# Side-chain changes in a nanobody designed against HPr

The target was the phosphocarrier protein HPr from Bacillota.

Target sequence: MKKVRITLNRDEGLHARAASLFVKKASRYLSDIKIVKENNEYEAKSILGIMSLGAIQGDQITLVASGEDEEDAIYELSSFLQKNV

Starting nanobody, numbered sequentially along the chain: QLQLQESGPGLVKPSETLSLTCTVSGGSISNRDYFWGWIRQPPGKGLEWIGHINANEIIVYNPSLENRVTISVDTSKNQFSLKLSSVTAADTAVYYCARYPFRYVFRDGVPADYRGQGTLVTVSS

Predicted structure:
Amino acid sequence: MKKVRITLNRDEGLHARAASLFVKKASRYLSDIKIVKENNEYEAKSILGIMSLGAIQGDQITLVASGEDEEDAIYELSSFLQKNV
Amino acid sequence: QLQLQESGPGLVKPSETLSLTCTVSGGSISNRDYFWGWIRQPPGKGLEWIGHINANEIIVYNPSLENRVTISVDTSKNQFSLKLSSVTAADTAVYYCARYPFRYVFRDGVPADYRGQGTLVTVSS
């Protein structure tokens, strides 16, 4: 299991287009992938889960990946989120 | 070229907070390709990774320390810091600041590509 804490600095946050791209990237991996915000867990491979997250500029989230490809999943998804900050 | 220099008190009392700063020269802490972190080596033991941060505040901590550790970055001073709360004698170690390439920072066992000279911090009454 790998987890990383991420602060979002994007002006518009993780909205519909960015959320759709994030879900598409997360879905490439065999690992179970979740986002934790304010003690709530959201399925990273679910567009409904990610849309329910409500992540905006300044929010802190934790990205969690568990599986054989967890390191590659964390790398790609962290890279995606960093580009929006 | 790139240099990392640790600074802070060499002696900390038990139950208090250990606080160190790393000053980066010859490079920018804001470079998104790198993480900046802390490792330590207790006397007679191997290196232990503490955690790392980048300028966008992506943070990873060693799970064994995460409830006591805070790493922060100050891009205006080209510095990053370590705070380790509630210290005991087991926290006596040589502390090093270090740089890690972003590409490899999430992999186990990847060594830093640059490291400071280290500073001894002793926890004693």

Every structure and binding outcome below is a computed prediction rather than a measurement.

## Round 1: N54→H

With the mutation N54→H, predicted binding weakened relative to the starting design. In the binder's CDR2, N54 had hydrogen-bonded to Q82 on a target helix. The variant could not be placed reliably, but the bulkier histidine ring may have been unable to reproduce the amide's bonding geometry.

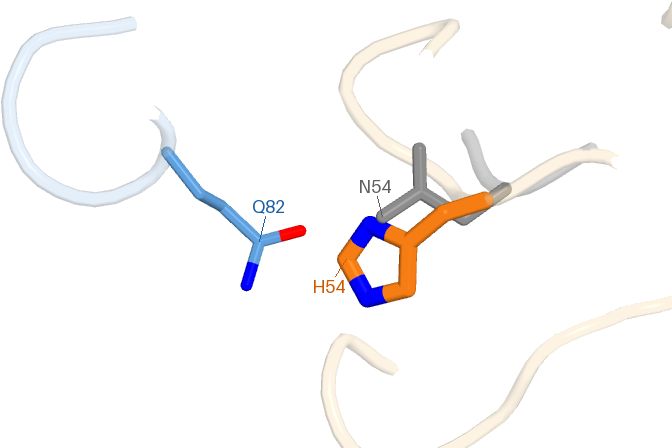
N54→H laid onto the earlier pose beside target Q82, with the old side chain in gray, the new one in orange and the target in blue. Each close-up shows one of several predicted models, with close polar atoms joined by dashes; the description keeps to bonds found in a majority of the models.

## Round 2: R32→I

R32→I was evaluated, and this binder was predicted to bind more strongly than the starting design. Both side chains at this CDR1 position rested against target Q82, while binder N56 lost its packing there. A compact nonpolar group may have suited the site better than a flexible cation, although the contacts alone did not explain the gain. The mutation was carried forward.

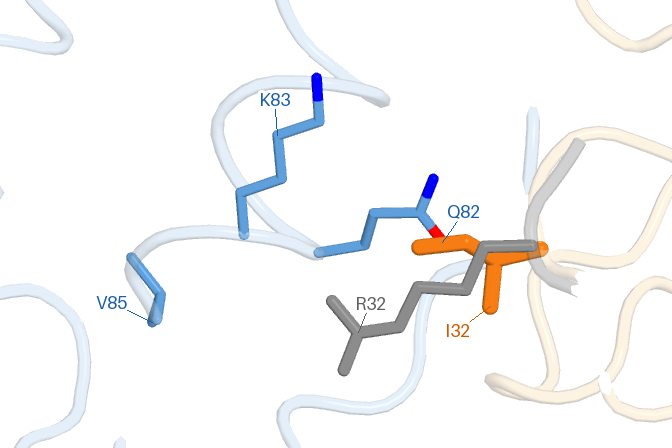
R32→I with target Q82, K83 and V85.

## Round 3: N31→D + E57→G + P111→N

In terms of predicted binding, N31→D + E57→G + P111→N made the binder far inferior to the best design so far. Binder N31 in CDR1 and P111 in CDR3 had made no persistent target contact, and E57 in CDR2 had only grazed target R5, I6 and T7. No dependable pose emerged, and these sparse contacts did not account for the loss.

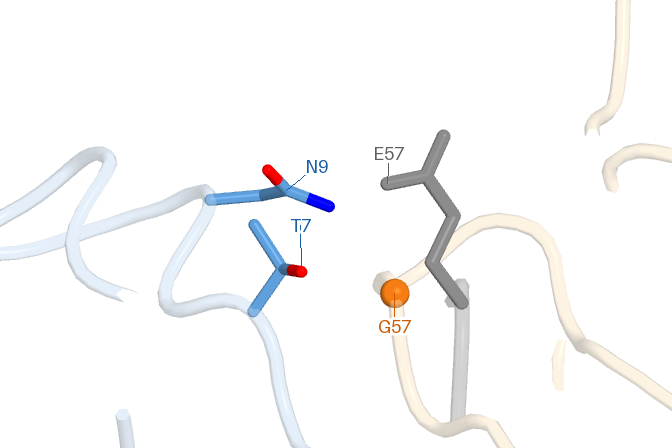
E57→G with target T7 and N9.

## Round 4: I58→E

Next to the best design so far, the I58→E variant was predicted to bind much worse. I58 in CDR2 had packed against target I6 and Q82, spanning a strand and a helix. The variant's placement was uncertain, but partly burying a carboxylate where a hydrocarbon had sat was probably costly.

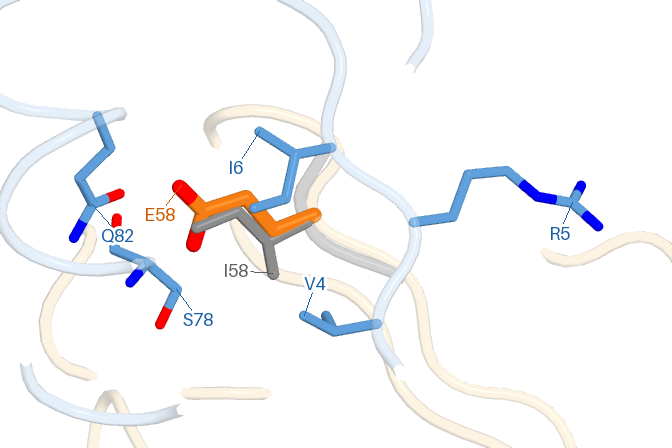
I58→E laid onto the earlier pose, with target V4, R5, I6, S78 and Q82.

## Round 5: F106→Q

With F106→Q, computed binding weakened greatly relative to the best design so far. F106 in CDR3 had lain against target V4, I74 and Y75 and formed a backbone hydrogen bond with target K2. No reliable complex was obtained. A polar amide was presumably a poor substitute for an aromatic ring on this hydrophobic patch.

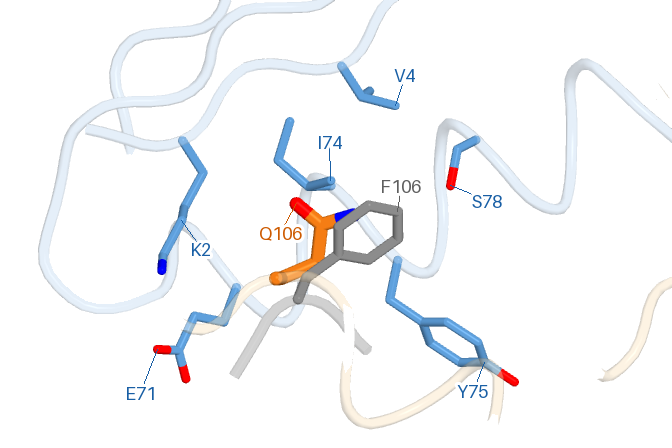
F106→Q laid onto the earlier pose, with target residues including K2, V4, I74 and Y75.

## Round 6: R107→T

On evaluation, the R107→T binder was predicted to bind about as strongly as the best design so far. R107 in CDR3 had packed against target E71 and formed a salt bridge with target D72, whereas threonine merely brushed E71. The bridge therefore seemed to contribute little, as is common for ion pairs exposed to water. The mutation was not retained.

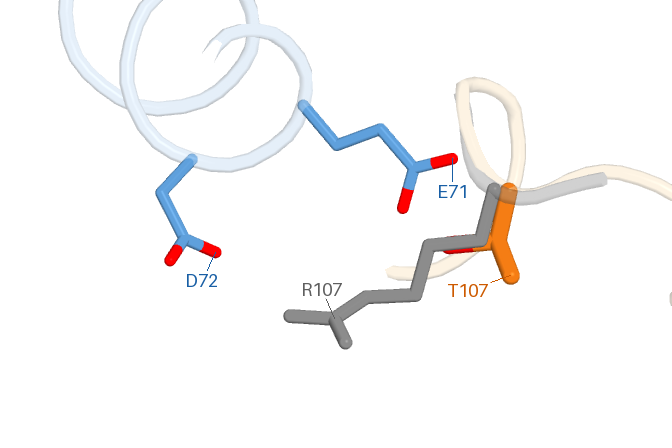
R107→T with target E71 and D72.

## Round 7: E57→Q + I59→D + R103→V

In modelled binding, E57→Q + I59→D + R103→V left the binder far behind the best design so far. Binder E57 had lightly touched the target strand around I6, and R103 in CDR3 had skimmed target Y75. I59 in CDR2 had shared a backbone-to-backbone hydrogen bond with target R5. Aspartate favors strand conformations less than isoleucine and may have disturbed that pairing, but the variant had no trustworthy pose and the mutations were not separated.

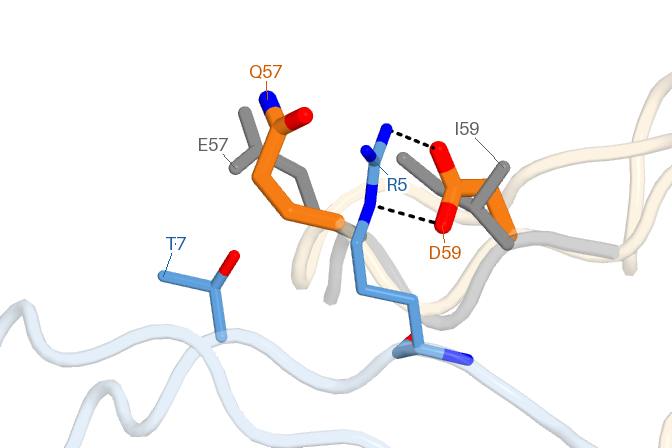
E57→Q and I59→D with target R5 and T7.

## Round 8: E57→G + Y100→T + F102→W

Compared with the best design so far, the E57→G + Y100→T + F102→W variant was predicted to bind about equally well. In CDR3, W102 covered the same helical target residues as F102, namely Y75, S78, S79 and Q82, suggesting room for a larger ring. Binder position 57 stayed marginal, position 100 still lacked a lasting contact, and R107 lost its salt bridge to target D72. None of these mutations was kept in this round.

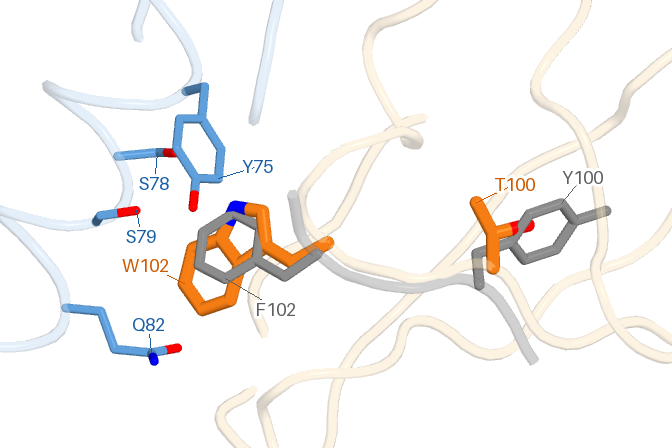
F102→W and Y100→T with target Y75, S78, S79 and Q82.

## Round 9: F106→L

With F106→L, predicted binding fell steeply relative to the best design so far. Leucine replaced the ring that had covered target V4, I74 and Y75, and the binder could no longer be positioned with confidence. Since leucine is also nonpolar, hydrophobicity alone appeared insufficient. The patch probably needed the size or flat shape of phenylalanine.

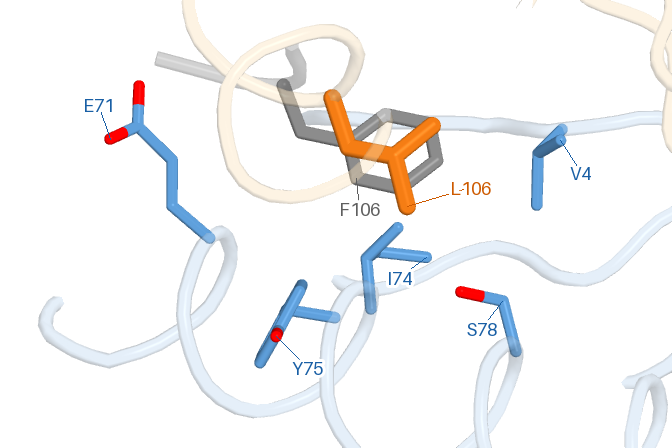
F106→L with target V4, E71, I74, Y75 and S78.

## Round 10: P111→N

P111→N was evaluated alone, and the binder was expected to bind far more weakly than the best design so far. P111 had no sustained contact with the target, yet its replacement left no reliable pose. Proline restricts the backbone and may have held CDR3 in a suitable shape. This mutation by itself could have accounted for the loss in round 3.

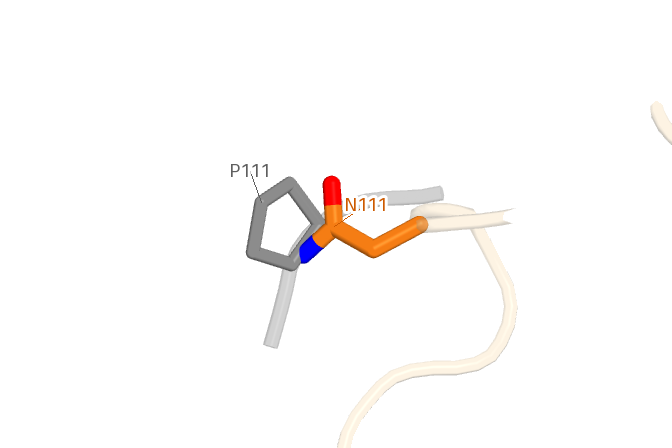
P111→N, with no target residue near enough to be drawn.

## Round 11: D108→Y

In terms of computed binding, D108→Y made the binder inferior to the best design so far. D108 in CDR3 had formed a salt bridge with target K2 while lying near the like-charged target E71. Tyrosine removed both interactions and made a backbone hydrogen bond to E71. The attraction to K2 apparently mattered more than relief from the repulsion.

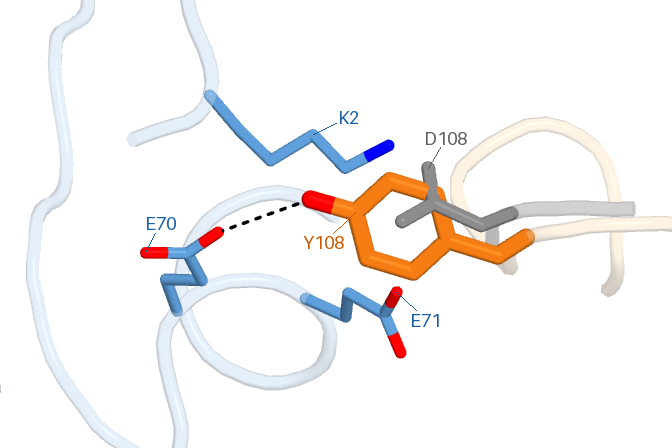
D108→Y with target K2, E70 and E71.

## Round 12: I32→N + I58→D + Y61→A

Beside the best design so far, the I32→N + I58→D + Y61→A variant was predicted to bind much worse. Binder I32 had rested on target Q82, I58 on target I6 and Q82, and Y61, in CDR2, on target R5. The smaller or more polar replacements yielded no convincing complex. An acid at position 58 recalled round 4, although its share of this loss was unknown.

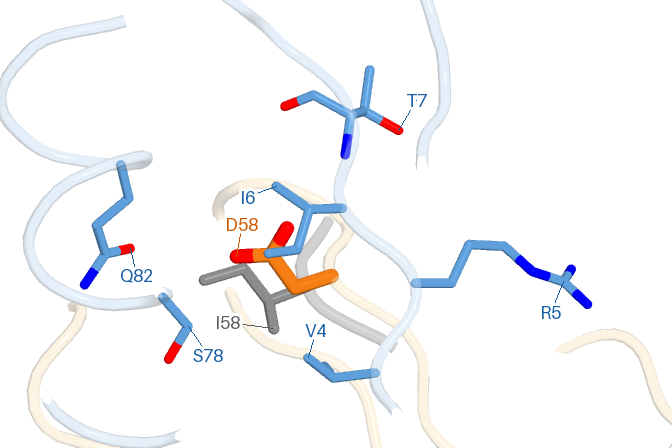
I58→D laid onto the earlier pose, with target residues including R5, I6 and Q82.

## Round 13: E57→Q + I58→W + F106→K

With E57→Q + I58→W + F106→K, modelled binding weakened sharply relative to the best design so far. Binder E57 had been peripheral, but I58 and F106 had both packed between the target's strand and helix. Tryptophan may have crowded target I6 and Q82, and lysine would have brought a charge to the hydrophobic patch. With the pose unresolved and the mutations combined, neither explanation could be singled out.

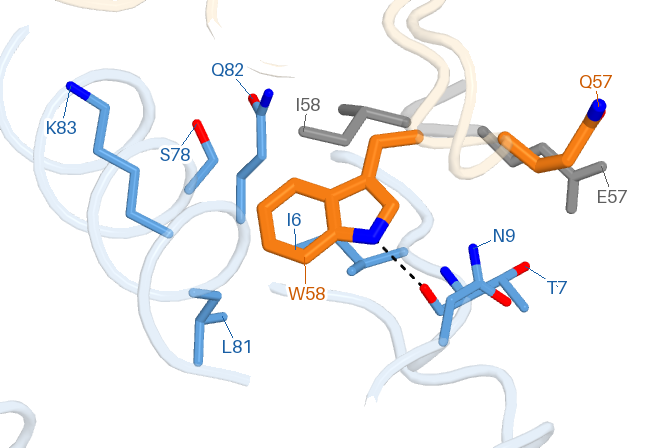
I58→W and E57→Q with target residues including I6, T7, S78 and Q82.

## Round 14: V60→Y

When V60→Y was evaluated, the binder was predicted to bind far more strongly than the best design so far. V60 in CDR2 had packed only against target V4. Tyrosine kept that contact and also reached target K2, lying against it and forming a hydrogen bond. A long aromatic side chain with a polar tip plausibly suited lysine, which has both a hydrocarbon stem and polar groups. The mutation was carried forward.

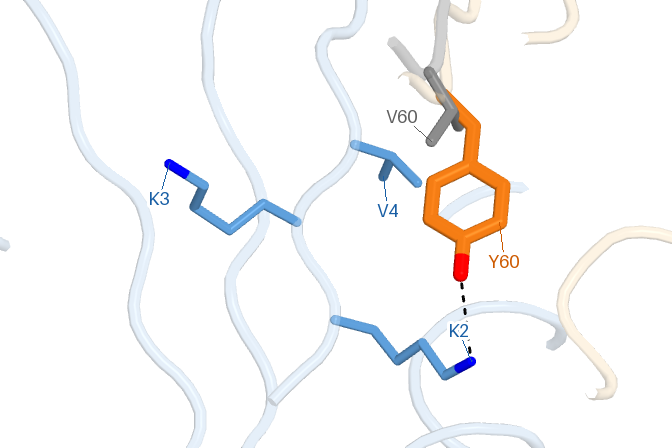
V60→Y with target K2, K3 and V4.

## Round 15: Y61→D + Y100→T + V110→D

In terms of predicted binding, Y61→D + Y100→T + V110→D made the binder superior to the best design so far. Where Y61 had leaned on target R5, D61 formed a salt bridge with it, and binder I59 gained packing against the same arginine. CDR3 positions 100 and 110 had no stable target contact before or after. The new charge pair was the most visible explanation, but it was not tested alone. All three mutations were carried forward.

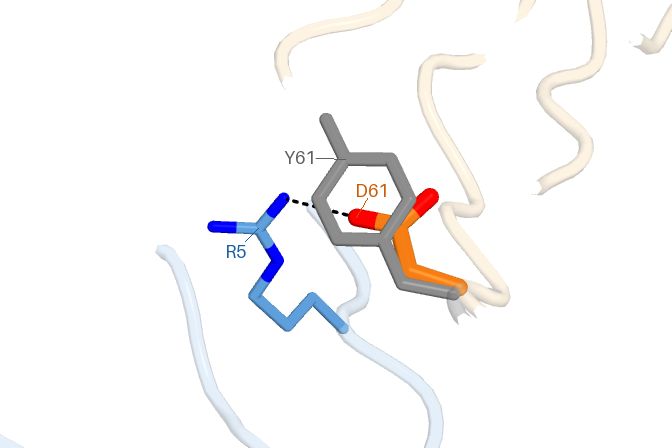
Y61→D with target R5.

## Round 16: R103→A + F106→E + R107→K

Next to the best design so far, the R103→A + F106→E + R107→K variant was expected to bind much worse. It had no dependable pose. Binder R103 had only skimmed target Y75, and R107's contacts with target E71 and D72 had seemed dispensable in round 6. The likeliest cause, though not isolated, was F106→E, which would put an acid on the hydrophobic patch near target E71.

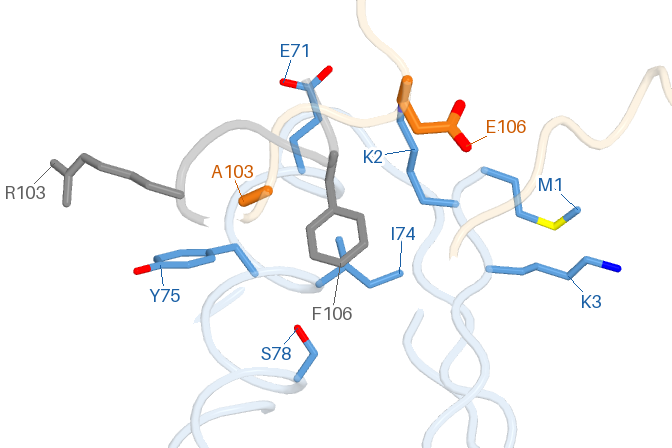
F106→E and R103→A laid onto the earlier pose, with target residues including K2, E71, I74 and Y75.

## Round 17: I59→Y + F102→Y + R103→V

With I59→Y + F102→Y + R103→V, computed binding weakened greatly relative to the best design so far. Binder Y59 still packed against target R5 but lacked the backbone hydrogen bond. Binder Y102 kept target S79 while losing its packing on Y75 and S78, and V103, like the arginine before it, only grazed target Y75. The pose shifted, and binder N56 and Y60 lost packing on target Q82 and K2, respectively. Either new tyrosine may have displaced the binder.

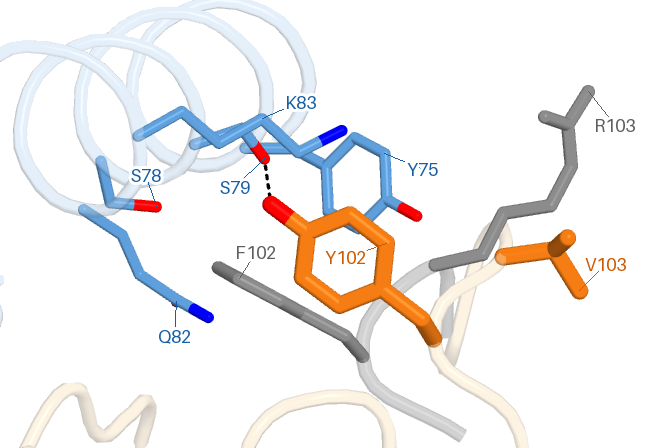
F102→Y and R103→V with target Y75, S78, S79, Q82 and K83.

## Round 18: R103→V

Evaluated alone, R103→V gave a binder predicted to bind about as strongly as the best design so far. Valine packed against target Y75, which arginine had scarcely reached, and binder R107 gained a salt bridge with target E71. These added contacts brought no evident benefit, and the mutation was not retained. The result pointed to I59→Y, F102→Y or the combination of mutations as the source of the loss in round 17.

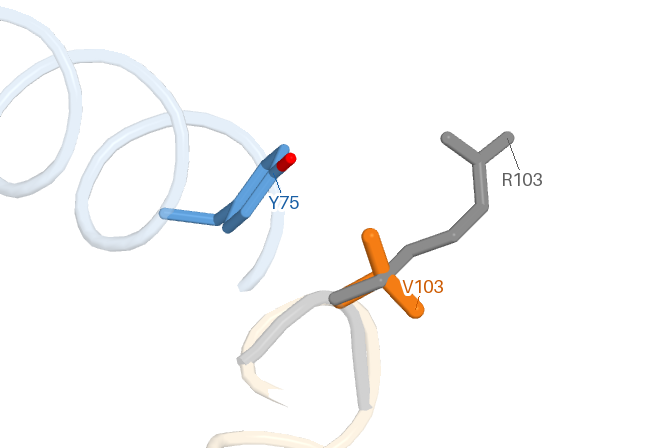
R103→V with target Y75.

## Round 19: F106→L

In predicted binding, F106→L, now made alongside the mutations of rounds 14 and 15, left the binder far inferior to the best design so far. Leucine packed against target E71 and I74, losing the packing on target V4 and Y75 and the backbone hydrogen bond to K2. Binder Y60 regained packing on target V4, but N56 lost its packing on target Q82, as did F102 on target S78 and S79. The gains made since round 9 had apparently not reduced the need for phenylalanine.

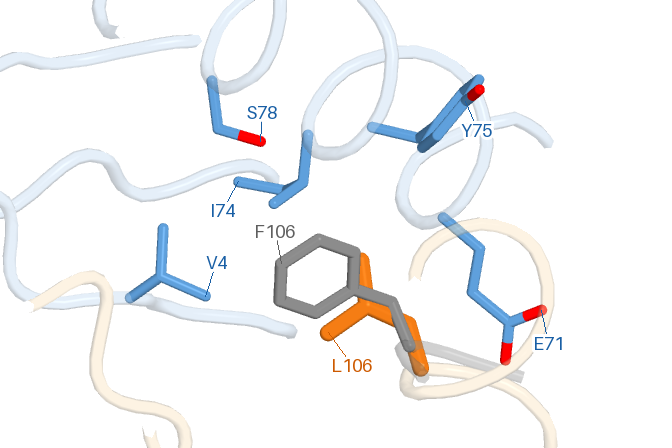
F106→L with target V4, E71, I74, Y75 and S78.

## The best design and what the predictions favor

The best design overall came from round 15 and carried R32→I + V60→Y + Y61→D + Y100→T + V110→D. It was predicted to bind far better than the starting nanobody, and its interface was modelled with confidence.

Final sequence: QLQLQESGPGLVKPSETLSLTCTVSGGSISNIDYFWGWIRQPPGKGLEWIGHINANEIIYDNPSLENRVTISVDTSKNQFSLKLSSVTAADTAVYYCARTPFRYVFRDGDPADYRGQGTLVTVSS

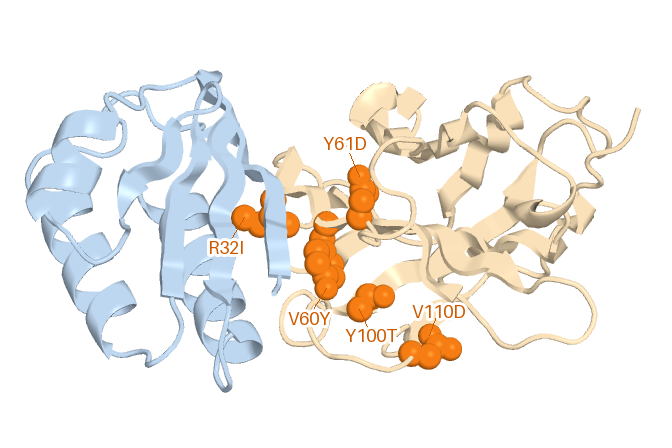
The whole final complex, with the target in pale blue, the binder in pale orange and the side chains that differ from the start as orange spheres.

Along the target's N-terminal strand, the predictions favor backbone pairing supported by complementary side chains. Binder I59 supplied the backbone hydrogen bond to target R5, and tyrosine at binder position 60, which reached target K2, gave the only large predicted gain from a single mutation. Acidic binder residues matched the strand's positive charges: D108 paired with K2, D61 with R5 and framework E66 with K3. Of these acids, only D108 was tested in isolation.

Toward the helix, the predictions favor nonpolar packing of the appropriate shape. This means phenylalanine at binder position 106 against target V4, I74 and Y75, isoleucine at 58 between target I6 and Q82, and phenylalanine or perhaps tryptophan at 102 along the helix. Around target Q82, they favor isoleucine over arginine at binder position 32 and a hydrogen-bonding asparagine at 54, accompanied by the unvaried N56. Binder positions 57, 103 and 107 appeared more tolerant.

The predictions argue against an acid at binder position 58, a smaller or polar side chain at 106, histidine at 54 and tyrosine in place of the acid at 108. They also favor keeping binder P111, which mattered despite making no lasting contact with the target.